# Minibinder mutations against a D-Ala-D-Ala carboxypeptidase family metallohydrolase

The target surface covered by this binder is built from loops and helices, with a patch of cysteine, phenylalanine, proline and valine side chains accompanied by polar and charged groups. It belongs to a D-Ala-D-Ala carboxypeptidase family metallohydrolase from Pseudomonadota. All structures and outcomes here come from computation, and none has been measured.

Target sequence: MSERISPHFRRGEFACSCGCGFDTVDHGTLEILEATREHFGVPVTVTSGCRCPEYNARIGGAAHSQHKVSRAADIQVKGVDPDEVHDWIDANFPFVSLGRYDTFTHVDTRSDGPARWDG

Starting 70-residue binder: QLPRRVSELTPEEAVALARREAARLFGPEAARSEPEVFRHPRNGWYYIYFPRDGISEPMDEETFLRLLRQ

Modelled complex:
Amino acid sequence: MSERISPHFRRGEFACSCGCGFDTVDHGTLEILEATREHFGVPVTVTSGCRCPEYNARIGGAAHSQHKVSRAADIQVKGVDPDEVHDWIDANFPFVSLGRYDTFTHVDTRSDGPARWDG
Amino acid sequence: QLPRRVSELTPEEAVALARREAARLFGPEAARSEPEVFRHPRNGWYYIYFPRDGISEPMDEETFLRLLRQ
Repeated sequence: MSERISPHFRRGEFACSCGCGFDTVDHGTLEILEATREHFGVPVTVTSGCRCPEYNARIGGAAHSQHKVSRAADIQVKGVDPDEVHDWIDANFPFVSLGRYDTFTHVDTRSDGPARWDG
Repeated sequence: QLPRRVSELTPEEAVALARREAARLFGPEAARSEPEVFRHPRNGWYYIYFPRDGISEPMDEETFLRLLRQ
């Protein structure tokens, strides 16, 4: 099992899906995910963490995606509508950037935020 | 002799360049932490994360050459 880096998350949950080994996670992003996990009281799944440049391009990700710089996570909260997750984070951490998607919530700690968008 | 390509950088050399850049952008205090270092196995690019400052763009050929000239 990968190294535990916070009460509810292990490093490997953030690894680039291509298998290259890129698995760094920004401490600020991790803090938001922990707060989300504590609030909802149910498992949080990181559906996308790090993306190396090759993988990001392959899946059609944005050229300046925050996943490429370890600041982003796409998450699902078990049994909780993505809109509810989005709205809770928006209300409690207005300084983070959020993308609203049909099946997940995108969170990132970009330095030039906060940004809001619909996927 | 300075490395001619990013693939010739050792981890120590890459960290030194990244630390200098972090100090330039964010001040010397920002660059004092021990970074996390990842080297992509297929292209040799470095991803260097300083906990207080985060990570910038990967150290690819263009970034390496820019940092080398500083």

In the starting model, binder Phe38, His40, Trp45 and Tyr47 cover target Cys20, Gly21, Phe22, Cys52 and Pro53 between them. Binder Glu36 and Arg42 form salt bridges, and binder Tyr49 hydrogen-bonds to target Asp26. Each variant is made from, and compared with, the best design so far.

## Variant 1

Q: Binder Ile55, in the third strand, rests against target Phe22, Val69 and Ser70. Which way does predicted binding move with p.Ile55Gly?

A: Sharply downward. The binder can no longer be placed reliably. Glycine probably both removes hydrophobic contact and loosens the strand.

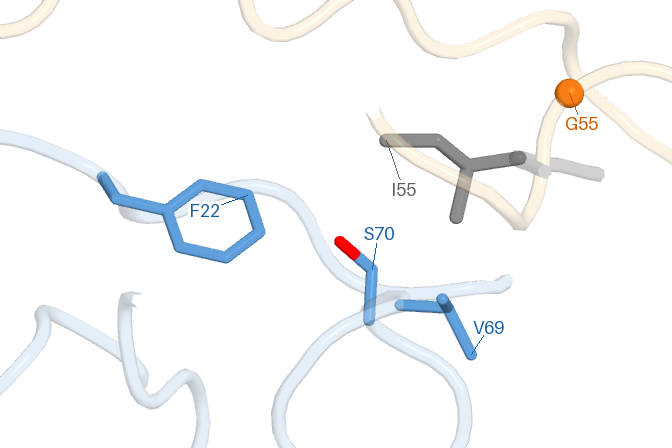
Close-up of p.Ile55Gly, with the old side chain gray, the new residue orange, and target Phe22, Val69 and Ser70 blue. Dashes in these pictures mark polar contacts in a single prediction; the text counts only contacts that most of the models share.

## Variant 2

Q: Binder Glu57, also in the third strand, only grazes target Val69. Is p.Glu57Thr predicted to compromise recognition?

A: Yes, severely, and no dependable binding mode emerges. So slight a contact does not explain the loss.

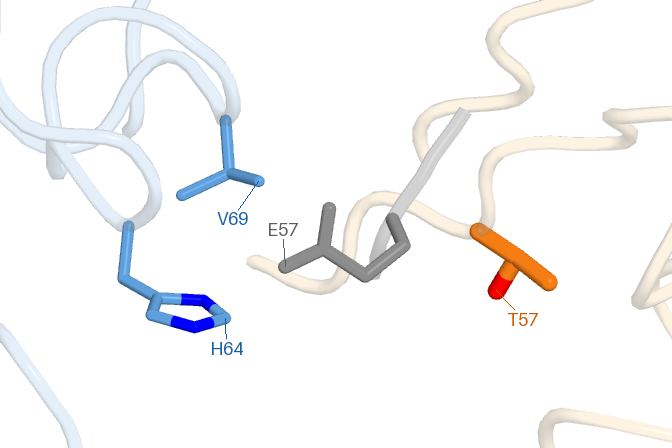
The p.Glu57Thr variant laid onto the earlier pose, with target His64 and Val69.

## Variant 3

Q: Binder Ser56, in the third strand, brushes target Val69, while binder Arg66, in the third helix, makes no lasting contact. Is p.Ser56Pro + p.Arg66His expected to improve, impair or maintain binding?

A: It likely impairs binding greatly, and the modelled placement becomes uncertain. Proline restricts the backbone and histidine may weaken the helix, but their effects cannot be separated.

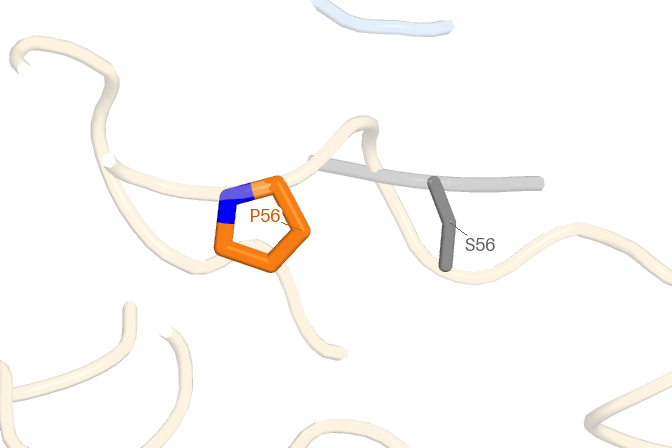
The p.Ser56Pro site laid onto the earlier pose, with no target residue near enough to draw.

## Variant 4

Q: Binder His40, in the loop after the first strand, lies against target Cys20 and Cys52. By your best estimate, does p.His40Asn strengthen, weaken or preserve predicted binding?

A: It weakens it greatly, by this estimate, leaving no convincing complex. Asparagine keeps some polar character but probably cannot cover the cysteines as a ring does.

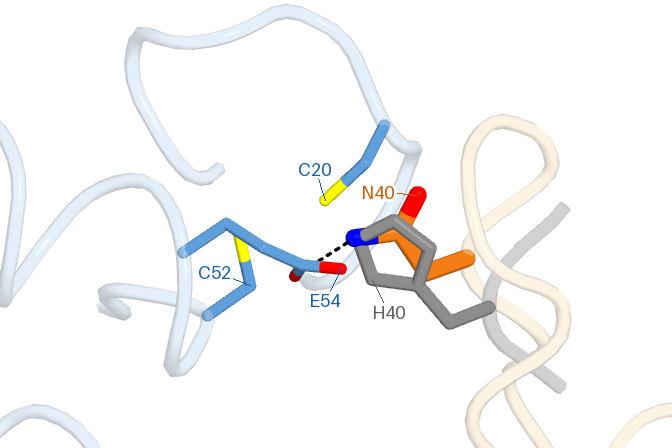
Close-up of p.His40Asn with target Cys20, Cys52 and Glu54.

## Variant 5

Q: Binder Phe38, in the first strand, covers target Cys20, Gly21 and Phe22, and binder Pro58, in the third, meets target Pro53. Where does computed binding go with p.Phe38Tyr + p.Pro58Arg?

A: Far downward, with no settled placement. Both mutations add polarity at largely nonpolar contacts, so either could be responsible.

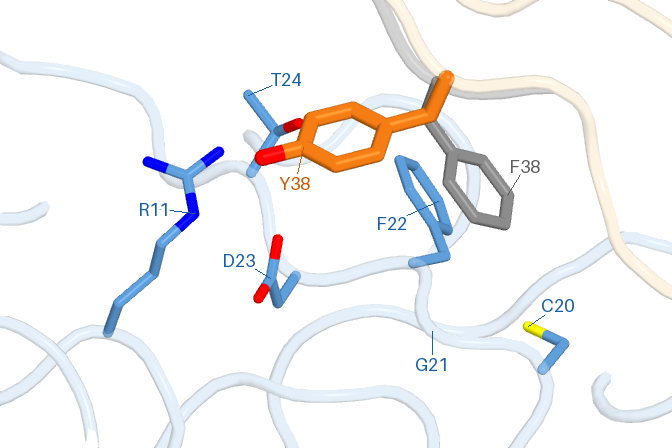
The p.Phe38Tyr site laid onto the earlier pose, with target Arg11, Cys20, Gly21 and Phe22 among the residues drawn.

## Variant 6

Q: Binder Phe38 again starts against target Cys20, Gly21 and Phe22. Does p.Phe38Tyr alone compromise modelled recognition?

A: Yes, severely, and the docking is again unreliable. The added hydroxyl is enough, perhaps because it crowds the patch or is buried without a partner. The effect of p.Pro58Arg remains unknown.

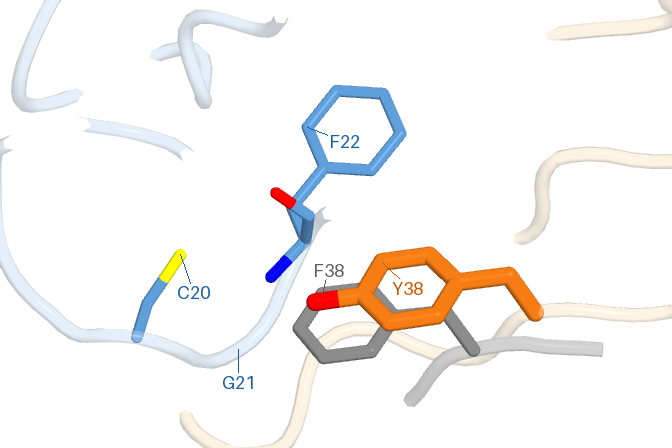
Close-up of p.Phe38Tyr with target Cys20, Gly21 and Phe22.

## Variant 7

Q: Binder loop residue Arg42 forms a salt bridge with target Glu54, and binder Ser56 skims target Val69. Would you expect p.Arg42Leu + p.Ser56His to improve, impair or maintain binding?

A: Predicted binding is heavily impaired, and no clear interface forms. Leucine cannot make the salt bridge, a plausible cause, though the bulkier histidine may contribute.

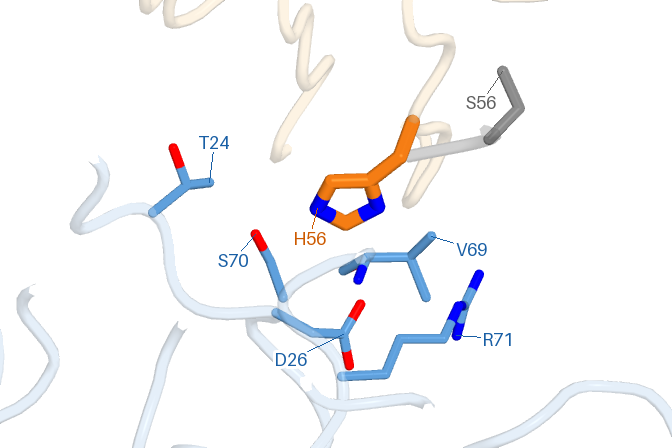
The p.Ser56His site laid onto the earlier pose, with target Thr24, Asp26, Val69, Ser70 and Arg71.

## Variant 8

Q: Binder Ser56 and Glu57 each make only glancing contact with target Val69. Does p.Ser56Pro + p.Glu57Thr strengthen, weaken or preserve computed binding?

A: It strengthens it greatly, by this estimate, and both mutations are carried forward. Binder Pro56 nestles against target Val69 and Arg71, while binder Thr57 has no persistent contact. Elsewhere, binder Trp45 reaches target Phe22, binder Tyr47 hydrogen-bonds to target Ser70, and the backbone of binder Gly54 hydrogen-bonds to target Arg71. Binder Pro51 and Ile55 lose touch with target His27 and Val69, respectively.

Proline may fix the strand in a shape that seats its neighbours better. Yet p.Glu57Thr fares badly alone, as does p.Ser56Pro alongside p.Arg66His. The two may cooperate, but the proline is not tested alone, so the credit goes to the pair.

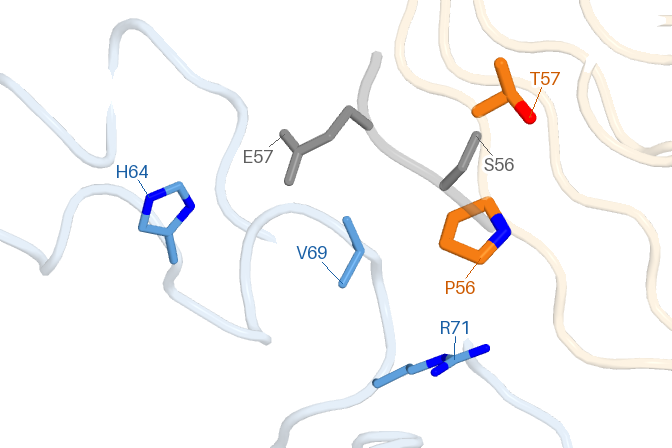
Close-up of p.Ser56Pro + p.Glu57Thr with target His64, Val69 and Arg71.

## Variant 9

Q: Binder Arg42 pairs with target Glu54, whereas binder Arg66 has no regular partner on the target. In which direction does p.Arg42Lys + p.Arg66His move predicted binding?

A: Steeply downward, leaving the binder's position unresolved. The salt bridge is the more obvious suspect, although an indirect effect through the helix is possible.

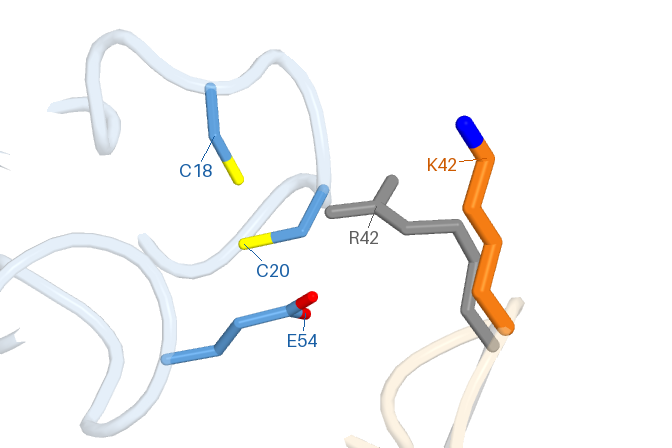
Close-up of p.Arg42Lys with target Cys18, Cys20 and Glu54.

## Variant 10

Q: Binder Arg42 still bridges to target Glu54. Is p.Arg42Lys by itself predicted to compromise recognition?

A: Yes, severely, with no trustworthy complex even though binder Arg66 is intact. Positive charge is apparently insufficient. Arginine's reach and its flat, hydrogen-bonding guanidinium group probably matter, and leucine lacks these too.

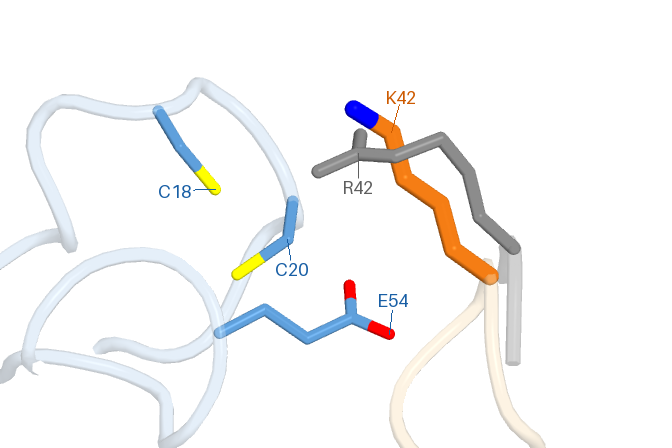
The p.Arg42Lys mutation beside target Cys18, Cys20 and Glu54.

## Variant 11

Q: Binder Gly54, in the third strand, hydrogen-bonds through its backbone to target Arg71. Is p.Gly54Arg expected to improve, impair or maintain binding?

A: It likely impairs binding greatly, as the model finds no stable arrangement. The new arginine may repel target Arg71, or any side chain may disturb a backbone shape that suits glycine.

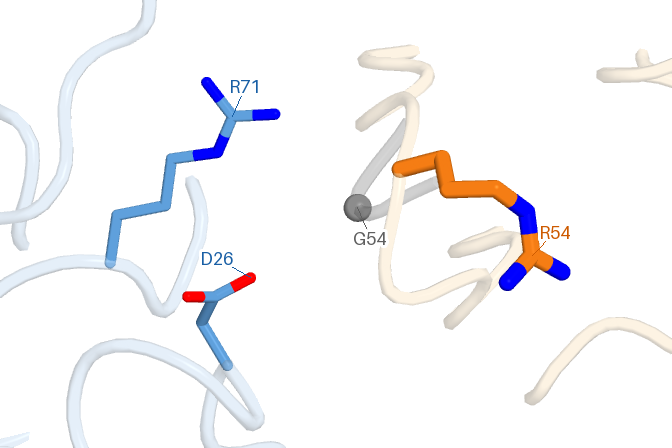
The p.Gly54Arg variant laid onto the earlier pose, with target Asp26 and Arg71.

## Variant 12

Q: Binder Glu36, in the first strand, forms a salt bridge with target Arg11, and binder loop residue Trp45 spans target Phe22, Cys52 and Pro53. Would p.Glu36Tyr + p.Trp45Gly strengthen, weaken or preserve predicted binding?

A: It weakens it greatly, by this estimate, and no definite interface remains. A charge pair and a broad aromatic surface disappear together, and either loss could account for the result.

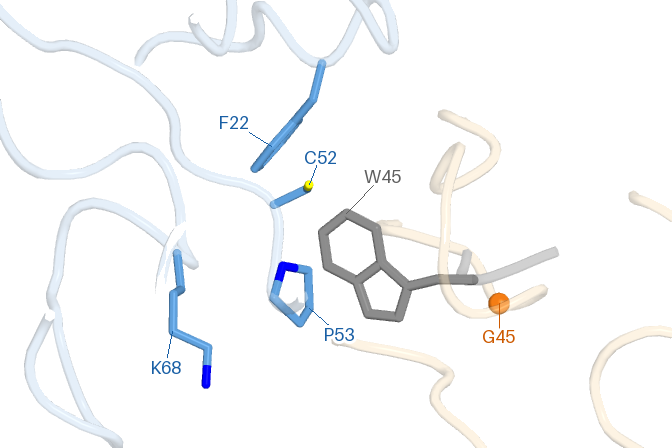
The p.Trp45Gly site laid onto the earlier pose, with target Phe22, Cys52, Pro53 and Lys68.

## Variant 13

Q: Binder His40 sits against target Cys20 and Cys52. Which way does modelled binding shift with p.His40Val?

A: Far downward, without a reliable docking. Since neither polar asparagine nor nonpolar valine substitutes, histidine's flat shape and reach probably matter more than polarity alone.

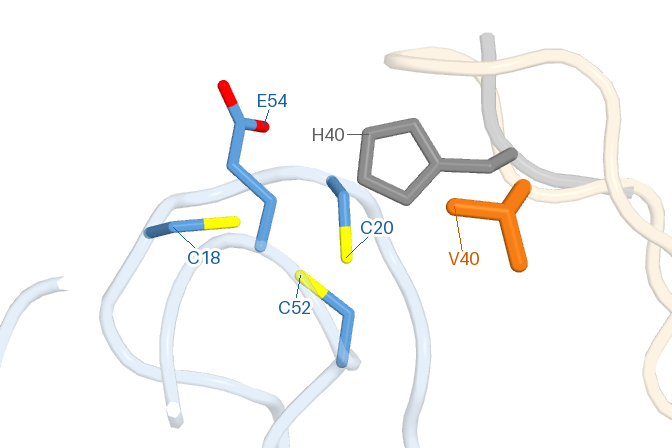
The p.His40Val variant laid onto the earlier pose, with target Cys18, Cys20, Cys52 and Glu54.

## Variant 14

Q: Binder loop residue Pro41 touches target Cys20, and the backbone of binder Gly54 hydrogen-bonds to target Arg71. Does p.Pro41Val + p.Gly54Ala compromise predicted recognition?

A: Yes, severely, and the placement becomes doubtful. Valine may relax the loop, while alanine may restrict the strand. A need for glycine would also fit variant 11, but neither mutation is isolated here.

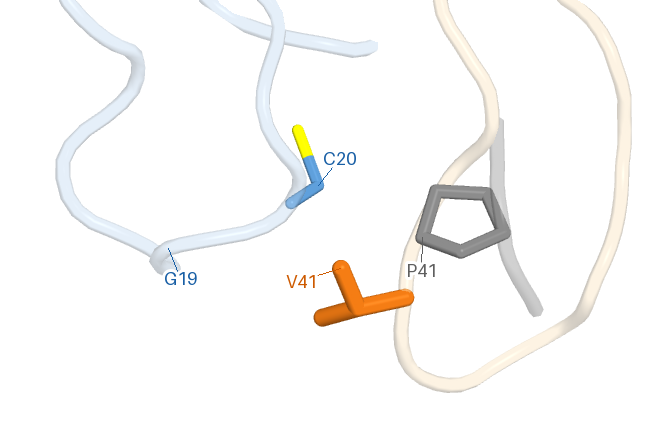
Close-up of p.Pro41Val with target Gly19 and Cys20.

## Variant 15

Q: Binder loop residue Asn43 makes only faint contact with target Glu54. Is p.Asn43Gly expected to improve, impair or maintain binding?

A: Predicted binding improves, and the mutation is carried forward. Binder Gly43 has no sustained contact with the target, so contacts do not explain the gain. Glycine may let the loop turn more easily between binder Arg42 and Trp45.

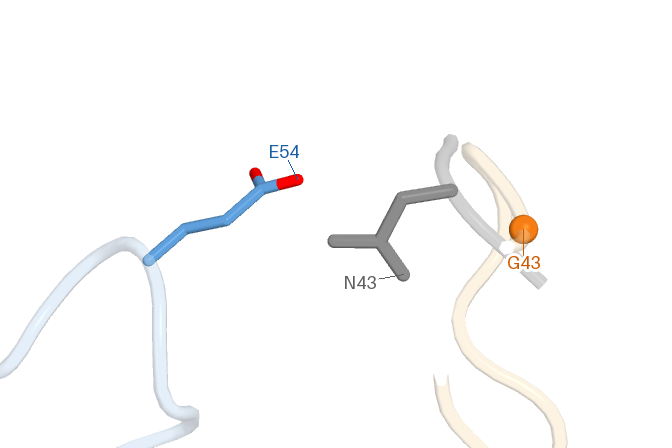
Close-up of p.Asn43Gly with target Glu54.

## Variant 16

Q: Binder Phe38 covers target Cys20, Gly21 and Phe22. Binder Tyr47, in the second strand, lies against target Phe22, Thr24, Val69 and Ser70, hydrogen-bonding to that serine and the valine's backbone. Does p.Phe38Met + p.Tyr47Phe strengthen, weaken or preserve computed binding?

A: It weakens it greatly, by this estimate, with no credible binding mode. Methionine replaces a rigid ring with a flexible chain, and phenylalanine lacks tyrosine's hydrogen-bonding hydroxyl. Either or both may be costly.

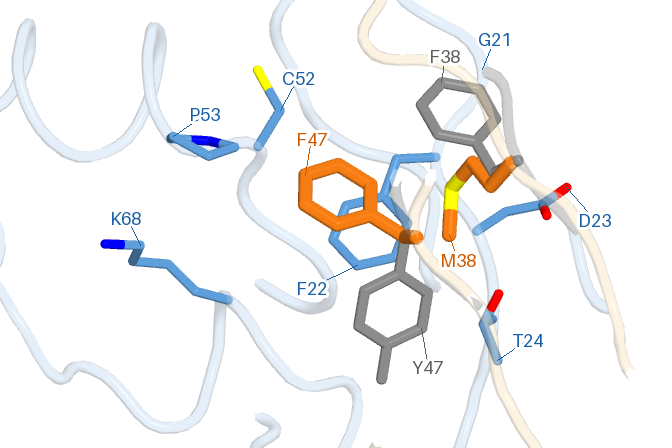
The p.Phe38Met + p.Tyr47Phe variant laid onto the earlier pose, with target Gly21, Phe22, Thr24 and Pro53 among the residues drawn.

## What this target wants from a binder

The best design overall carries p.Asn43Gly + p.Ser56Pro + p.Glu57Thr. Its interface is modelled with confidence, and its predicted binding is far better than the starting design's.

Final sequence: QLPRRVSELTPEEAVALARREAARLFGPEAARSEPEVFRHPRGGWYYIYFPRDGIPTPMDEETFLRLLRQ

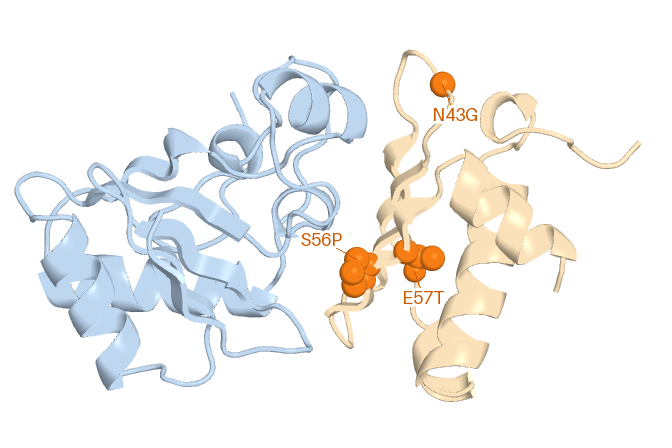
The whole final complex, with the target pale blue, the binder pale orange, and the side chains that differ from the start as orange spheres.

The predictions favor rings over the target patch of Cys20, Gly21, Phe22, Cys52 and Pro53. Single mutations support binder Phe38 and His40, whereas the case for binder Pro41, Trp45 and Tyr47 rests on contacts and paired mutations. Around these, the models favor specific polar partners, most clearly binder Arg42 for target Glu54. They also pair binder Glu36 with target Arg11, binder Tyr47 with target Ser70, and the untested binder Tyr49 with target Asp26.

Backbone shape appears to matter too. In the binder, the predictions favor Gly43 in the loop, Gly54 beside target Arg71, and Pro56 together with Thr57, with the proline against target Val69 and Arg71. They disfavor a hydroxyl on binder Phe38, asparagine or valine in place of His40, lysine in place of Arg42, arginine in place of Gly54 and, at least in the starting design, glycine in place of Ile55.